# Shaping a Minibinder Against a HicA Toxin

The starting design is a helical minibinder of 93 residues, set against a bacterial HicA family toxin from a type II toxin-antitoxin system.

Target sequence: MNGRQFIARVRKWARSRNLEVRFVASEGAGSHGTLYAGGRRTTVKDRKKDIGKGLLAKMLTDLGIDREDF

Starting binder sequence: SSLAEEFRELLDKLDDGKITEDQLEARLERLLEQQESEQNKQRVRQAIEAVRSARGMSPRDREDKINNTLGNIFEKIGEQERRERAQAAAQNQ

Predicted starting complex, target first:
């Protein structure tokens, strides 16, 4: 999945759990930013690029998301 | 169904690409007409304003503004509905 799809998936995951989600794009780039969910956060380096399996696991761990629930 | 459930359905459809932002606005306008409480009306108006004010933005900025703002509004609606159910259960609130 790419970064945009990841953000949308996190938003759906959070709505079923009543957790707030916010994406804050970094200055100038627009593709890069910080995704906040339920008081945790992870970096999205590029919304257009596919996320490798290792990076995806780290991002889910950062947000406290069980991969089986994602 | 409750306002929170209606909002969740709309946001899920938007994220899945099943509705456009223009269709989202039209559905929110219909939802506004169905509300009786002033607080619910105000929350739906805020959602409509977010969609309308985003129209002049780049596609990415528009997506960010709409999703961040409507997500927050959904959380506020859900929080209030949970409070109202708890108060009704207590019967003296």
């Amino acid at each position: 999945m790419n970064g945009r799809q990841f953000i949308a998936r996190v938003r759906k995951w959070a709505r079923s759990r009543n957790l707030e989600v916010r994406f804050v794009a970094s200055e100038g780039a627009g593709s890069h930013g910080t995704l906040y969910a339920g008081g945790r956060r992870t970096t999205v380096k590029d919304r257009k690029k596919d996320i490798g399996k290792g990076l995806l696991a780290k991002m889910l761990t950062d947000l406290g998301i069980d991969r089986e629930d994602f | 169904s409750s306002l929170a459930e209606e909002f969740r359905e709309l946001l899920d459809k938007l994220d899945d690409g099943k509705i456009t932002e223009d269709q989202l606005e039209a559905r929110l306008e219909r939802l506004l007409e169905q509300q009786e409480s002033e607080q619910n009306k105000q929350r739906v108006r805020q959602a409509i304003e977010a969609v309308r004010s985003a129209r002049g933005m780049s596609p990415r900025d528009r997506e960010d503004k709409i999703n961040n703002t409507l997500g927050n509004i959904f959380e506020k609606i859900g929080e209030q509905e949970r409070r109202e159910r708890a108060q009704a259960a207590a019967q003296n609130q």

The binder meets the toxin with helices 1 and 4. Helix 1 lies along a basic target helix, where binder Asp12 and Asp15 form salt bridges with target Arg15, and binder Asp16 pairs with target Lys12. Helix 4 reaches from the target loops carrying Gly30 and Arg47, across the strand containing Phe23, to target Glu20 and Asn18.

All structures and binding outcomes here are computed predictions, not measurements. Each round applies one or more changes to the baseline, meaning the best design so far.

## Helix 3 and the charged binding face

Round 1 makes A47L. Versus the baseline, this variant is predicted to bind far worse, and it is dropped. Binder Ala47, in helix 3, has no consistent contact with the target, and the leucine variant cannot be placed reliably, so contacts do not explain the loss. One possibility is that the larger side chain disturbs the packing of the binder's own helices.

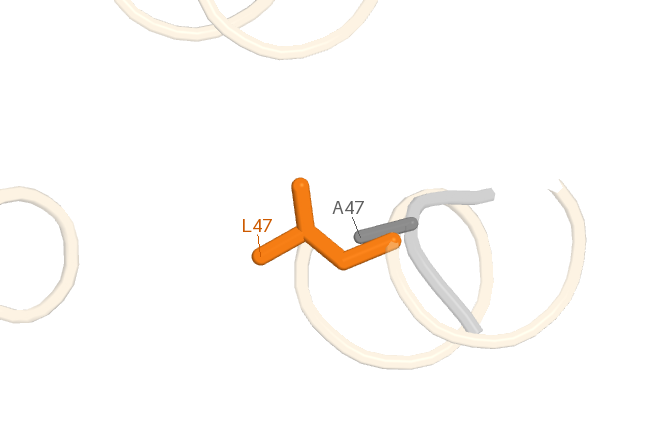
A47L is laid onto the baseline pose with the old side chain gray and the new one orange; target residues, blue in close-ups, are too distant to appear. Each close-up shows one of several predicted models, with close polar atoms joined by dashes; only those that persist from model to model count as bonds in the text.

Round 2 combines D12Y + R60E + N68E. In essence, the set pushes predicted binding sharply downward, and it is discarded. In the baseline, binder Asp12 pairs with target Arg15, binder Arg60 hydrogen-bonds to target Gly30 and Ser31, and binder Asn68 hydrogen-bonds to target Arg11 and the Phe23 backbone. All these interactions are at risk, but the variant has no dependable pose and no single change can be blamed.

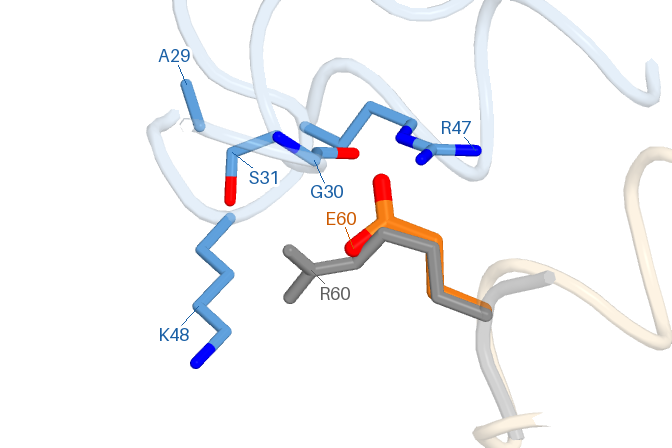
R60E is laid onto the baseline pose near target Ala29, Gly30, Ser31, Arg47 and Lys48.

Round 3 makes D12W. There is reason to expect that it makes binding much weaker, so the baseline stands. Binder Asp12 rests against target Lys12 while pairing with target Arg15. Tryptophan removes the charge and puts a large ring between these basic side chains. The variant's position is uncertain, but poor accommodation of that bulk is a plausible cause.

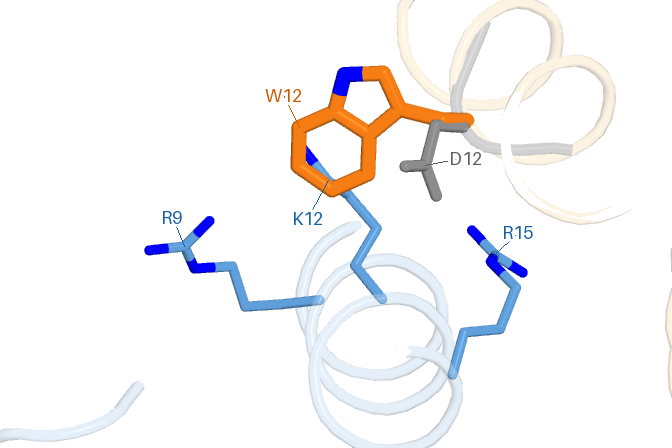
D12W is laid onto the baseline pose beside target Arg9, Lys12 and Arg15.

## Around target Glu20 and Arg15

Round 4 makes E75R. According to the structural model, it increases binding, and the variant becomes the baseline. Binder Glu75 lay against target Glu20, acid beside acid. Arginine forms a salt bridge with that glutamate and also touches target Asn18, although binder Asn68 loses its hydrogen bond to target Arg11. The gain probably reflects, at least partly, relief of repulsion: even a largely basic surface can have an acidic spot.

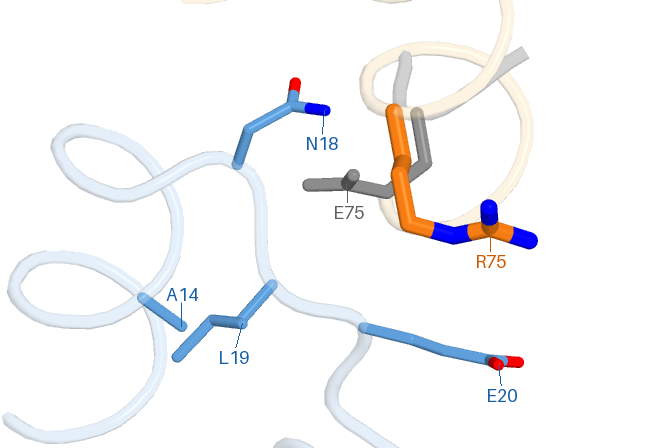
E75R is shown with target Ala14, Asn18, Leu19 and Glu20.

Round 5 makes R8K. Relative to the baseline, it seems to leave modelled complex formation unaffected, and it is not kept. Either side chain only grazes target Arg15, so exchanging one long cation for another alters little. A hydrogen bond regained between binder Arg60 and target Ser31 brings no evident benefit.

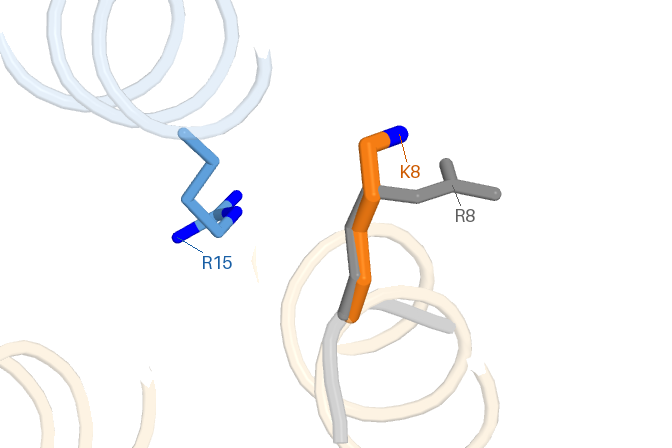
R8K is shown beside target Arg15.

## The basic helix and the neighboring strand

Round 6 combines E63K + N68V + F74W. The variant is predicted to engage the target far less strongly than the baseline, and it is set aside. Binder Glu63 had paired with target Arg4, where lysine would offer a like charge. Valine's side chain cannot reproduce the hydrogen bond from binder Asn68 to the target Phe23 backbone, and tryptophan enlarges the ring lying against target Arg15. Any of these could contribute, and no trustworthy pose emerges to help separate them.

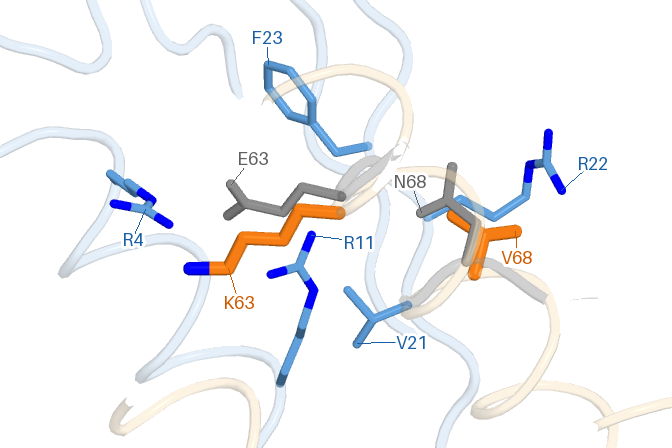
N68V and E63K are laid onto the baseline pose with target Arg4, Arg11, Val21, Arg22 and Phe23.

Round 7 makes D12Q. Versus the baseline, it is predicted to bind about equally well, and it is not adopted. The binder, however, sits differently. In place of the aspartate's salt bridge with target Arg15, glutamine hydrogen-bonds to target Thr43 and Lys58. A similar result in another pose does not show that the original salt bridge is dispensable.

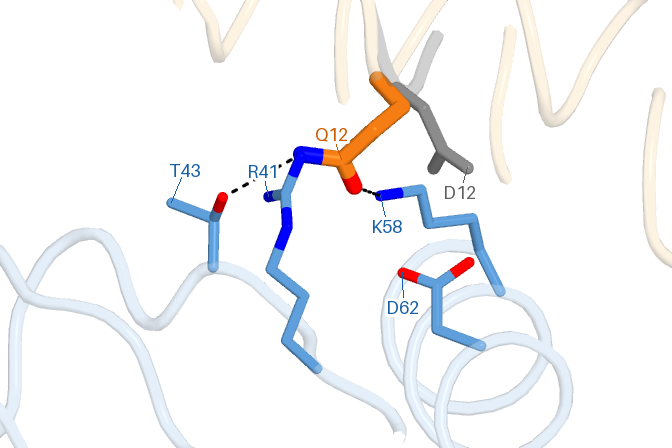
D12Q is shown with the old binder laid onto the new pose, near target Arg41, Thr43, Lys58 and Asp62.

Round 8 makes D64L. On balance, it pushes predicted binding downward, so binder Asp64 stays. The aspartate's salt bridge with target Arg47 gives way to leucine packing against target Phe23, while binder Glu63 switches partners from target Arg4 to Arg11. The new nonpolar contact apparently does not repay the disturbance to these charge pairs.

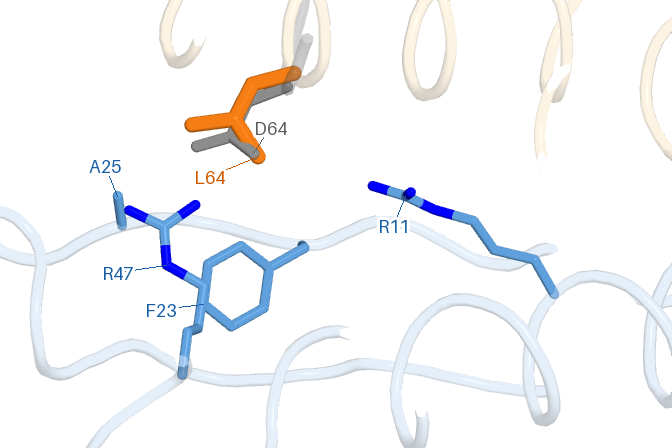
D64L is shown with target Arg11, Phe23, Ala25 and Arg47.

Round 9 makes L11K. Much weaker binding is expected, and the change is rejected. Binder Leu11 lies against target Arg15, whose hydrocarbon stem and flat head can both serve as packing surfaces. Lysine would bring a positive charge beside that arginine. Repulsion is a reasonable inference, although the variant has no reliable placement to confirm it.

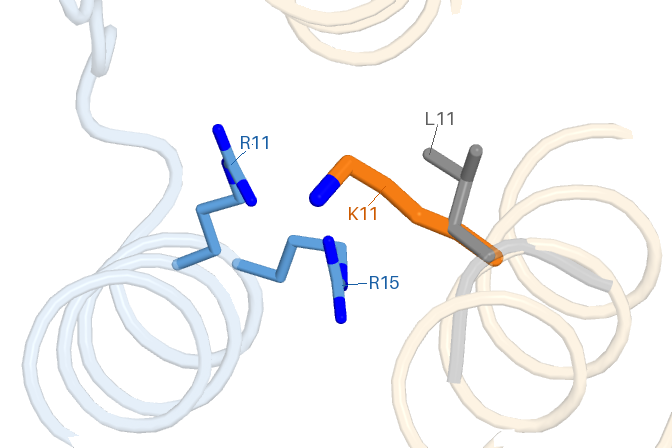
L11K is laid onto the baseline pose beside target Arg11 and Arg15.

Round 10 makes N67F. According to the structural model, it greatly increases binding, and it joins E75R in the baseline. Both asparagine and phenylalanine touch target Arg11, but the ring offers a broader surface and possibly a cation-pi interaction, the attraction between a positive charge and an aromatic face.

The surroundings also adjust. Binder Glu63 gains a salt bridge with target Arg11, binder Asp16 settles against target Lys12, and binder Arg60 hydrogen-bonds to target Ser31, while binder Arg82 stops packing against target Asn18. The ring may therefore help both directly and by holding target Arg11 where an acid can reach it.

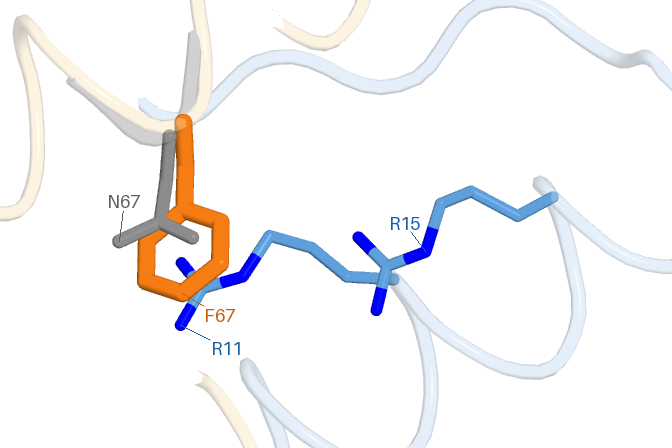
N67F is shown with target Arg11 and Arg15.

Round 11 makes F74H. Relative to the baseline, it appears to leave predicted complex formation unaffected, and binder Phe74 is retained. Histidine lies against target Arg15 as phenylalanine does, suggesting that either ring can serve. Elsewhere, gains and losses may cancel: binder Asn72 acquires a hydrogen bond to target Glu20, for example, while the backbone of binder Leu11 loses its bond to target Arg15.

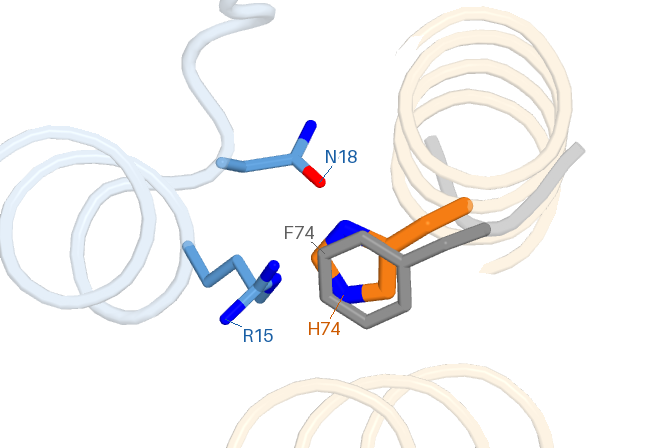
F74H is shown with target Arg15 and Asn18.

## The target loops along helix 4

Round 12 makes R60D. In the model, this variant engages the target about as strongly as the baseline, and it is not carried forward. Binder Arg60 touches target Gly30 and Arg47 and hydrogen-bonds to target Ser31, but holds its charge close to target Arg47 and Lys48. Aspartate gives up the glycine and serine contacts for salt bridges with target Arg4 and Arg47. Better charge matching seems to offset the shorter reach.

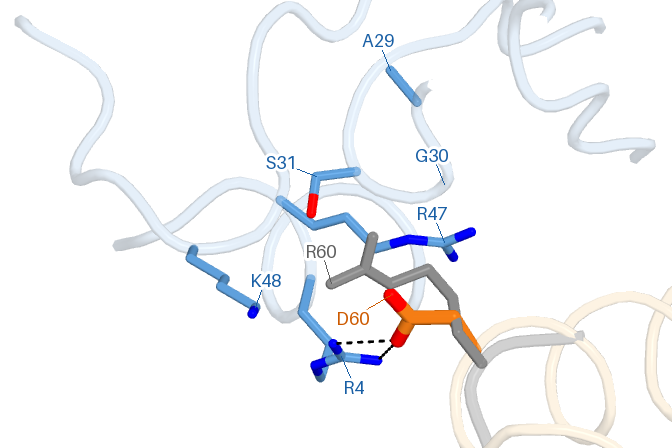
R60D is shown with target Arg4, Ala29, Gly30, Ser31, Arg47 and Lys48.

Round 13 combines D61A + N72R + R75V. Versus the baseline, the variant is predicted to bind better, and all three changes are carried forward. Binder Asp61 and Asn72 had no persistent target contacts. Now the alanine brushes target Ala29, and the new arginine lies against target Glu20. Binder Arg75, by this stage only packing against that glutamate, yields to a valine that also reaches target Leu19.

The set may succeed by adding nonpolar contact while keeping a positive charge near target Glu20, but no change is tested alone. It does show that binder position 75 need not be basic in this setting.

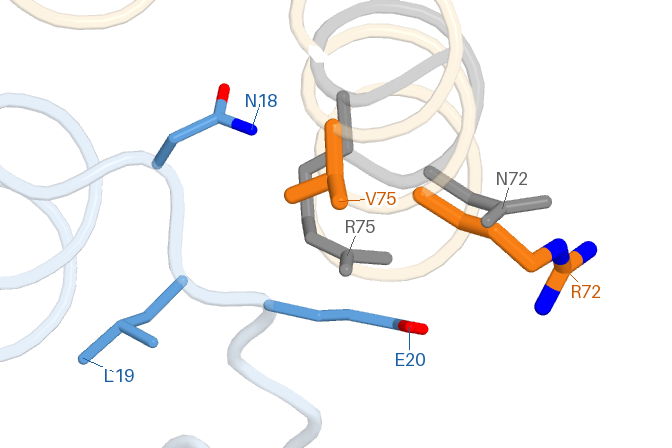
R75V and N72R are shown with target Asn18, Leu19 and Glu20.

Round 14 makes R60E. Essentially, it moves predicted binding neither up nor down, and the baseline holds. Binder Arg60 hydrogen-bonds to the backbone of target Ala29 and lies along that loop. Glutamate trades these contacts for a salt bridge with target Arg47, much as aspartate did. This tolerance suggests that R60E alone does not explain round 2, although the surrounding sequence now differs.

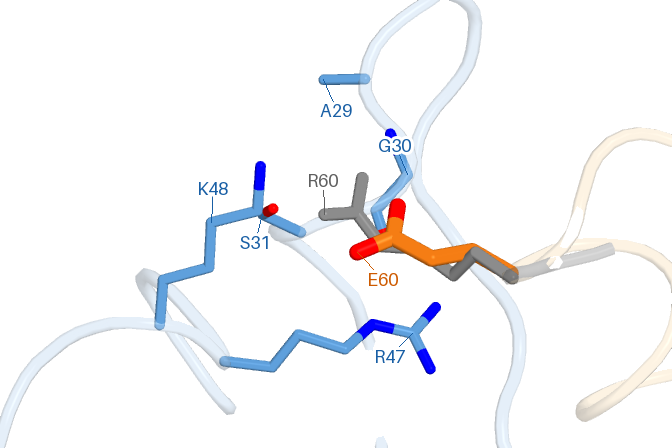
R60E is shown with target Ala29, Gly30, Ser31, Arg47 and Lys48.

## The acidic residues of helices 1 and 4

Round 15 combines D15Y + R60F + E63Y. There is reason to expect far weaker binding, and the set is dropped. In the baseline, binder Asp15 fits against target Ala8 and pairs with target Arg11 and Arg15, while binder Glu63 pairs with target Arg4 and Arg11. Aromatic rings cannot form those salt bridges, nor can phenylalanine supply the hydrogen bond of binder Arg60. Lost polar contacts and crowding are both plausible, but the variant's pose is unresolved.

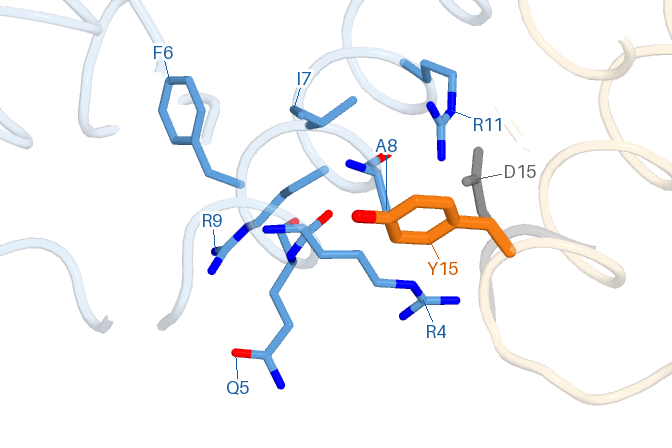
D15Y is laid onto the baseline pose near target residues including Arg4, Ile7, Ala8 and Arg11.

Round 16 combines D15W + R60H + D64W. According to the model, binding decreases greatly, and the baseline is unchanged. The set removes the salt bridges of binder Asp15 along with that between binder Asp64 and target Arg47, and shortens the side chain reaching target Ala29. No reliable complex is obtained. Large rings again replace paired acids, though the loss cannot be assigned to one position.

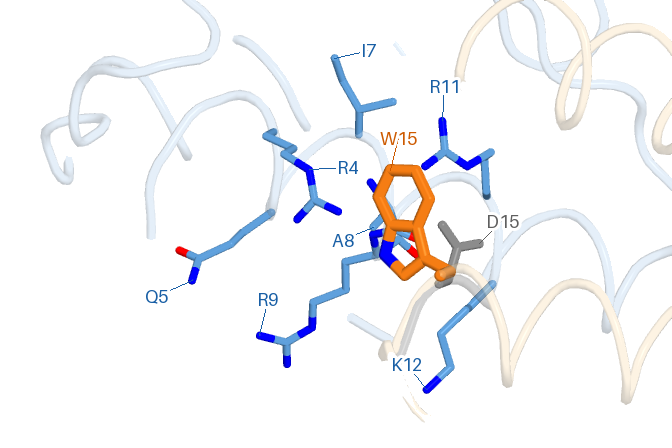
D15W is laid onto the baseline pose near target residues including Arg4, Ala8, Arg11 and Lys12.

Round 17 combines D12N + D16S + D64A. Relative to the baseline, the set is predicted to strongly disfavor complex formation, and it is rejected. These binder aspartates had paired with target Arg15, Lys12 and Arg47, respectively. The variant cannot be positioned with confidence, but its new side chains are neutral and of similar or smaller size. The collective loss of negative charge is thus a likelier cause than crowding.

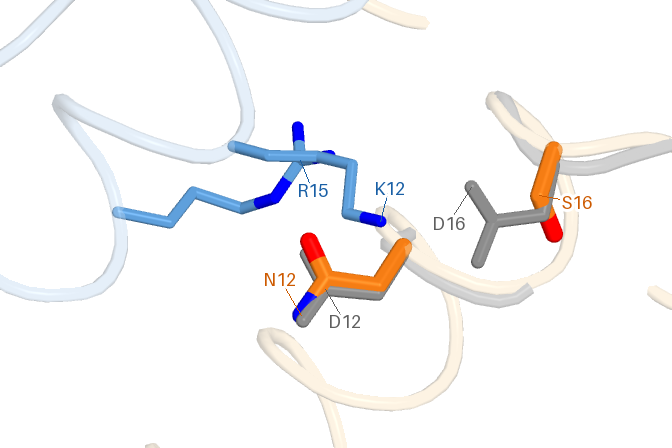
D12N and D16S are laid onto the baseline pose beside target Lys12 and Arg15.

## The interface as a whole

The highest-ranked design is the variant from round 13. It differs from the start by D61A + N67F + N72R + E75V and is predicted to bind far better, with a confidently modelled interface.

Final binder sequence: SSLAEEFRELLDKLDDGKITEDQLEARLERLLEQQESEQNKQRVRQAIEAVRSARGMSPRAREDKIFNTLGRIFVKIGEQERRERAQAAAQNQ

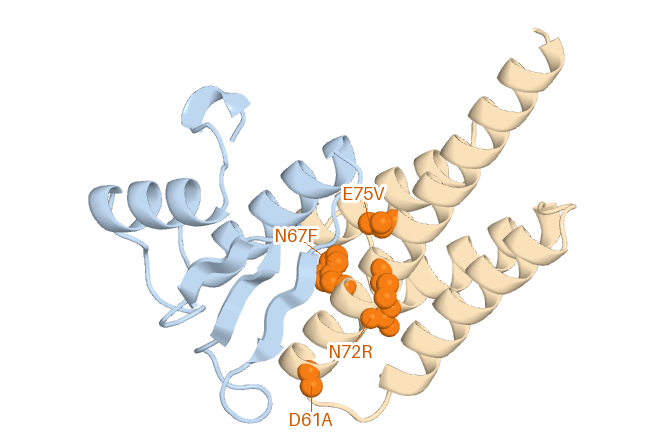
The final complex is shown with the target pale blue, the binder pale orange and the side chains that differ from the start as orange spheres.

The predictions favor an acidic binder face opposite the toxin's basic residues. Binder Asp12, Asp15 and Asp16 meet target Arg11, Lys12 and Arg15, while binder Glu63 and Asp64 extend the network to target Arg4 and Arg47. Among these charges, the models favor nonpolar surfaces against the arginines. Binder Phe67 on target Arg11 gives the largest gain from a single change, and binder Leu11 and a phenylalanine or histidine at position 74 flank target Arg15. Binder Asn68 hydrogen-bonds to the target strand, although its contribution is never isolated.

Near target Leu19 and Glu20, the predictions favor replacing the acid at binder position 75, with the best result coming from binder Arg72 and Val75 introduced together with Ala61. Binder position 60 accepts arginine or either acid, and position 8 accepts arginine or lysine.

The predictions disfavor lysine at binder position 11, tryptophan at 12, leucine at 64, and combinations that strip away several paired acids. They also disfavor leucine at binder position 47, which matters despite lying away from the interface.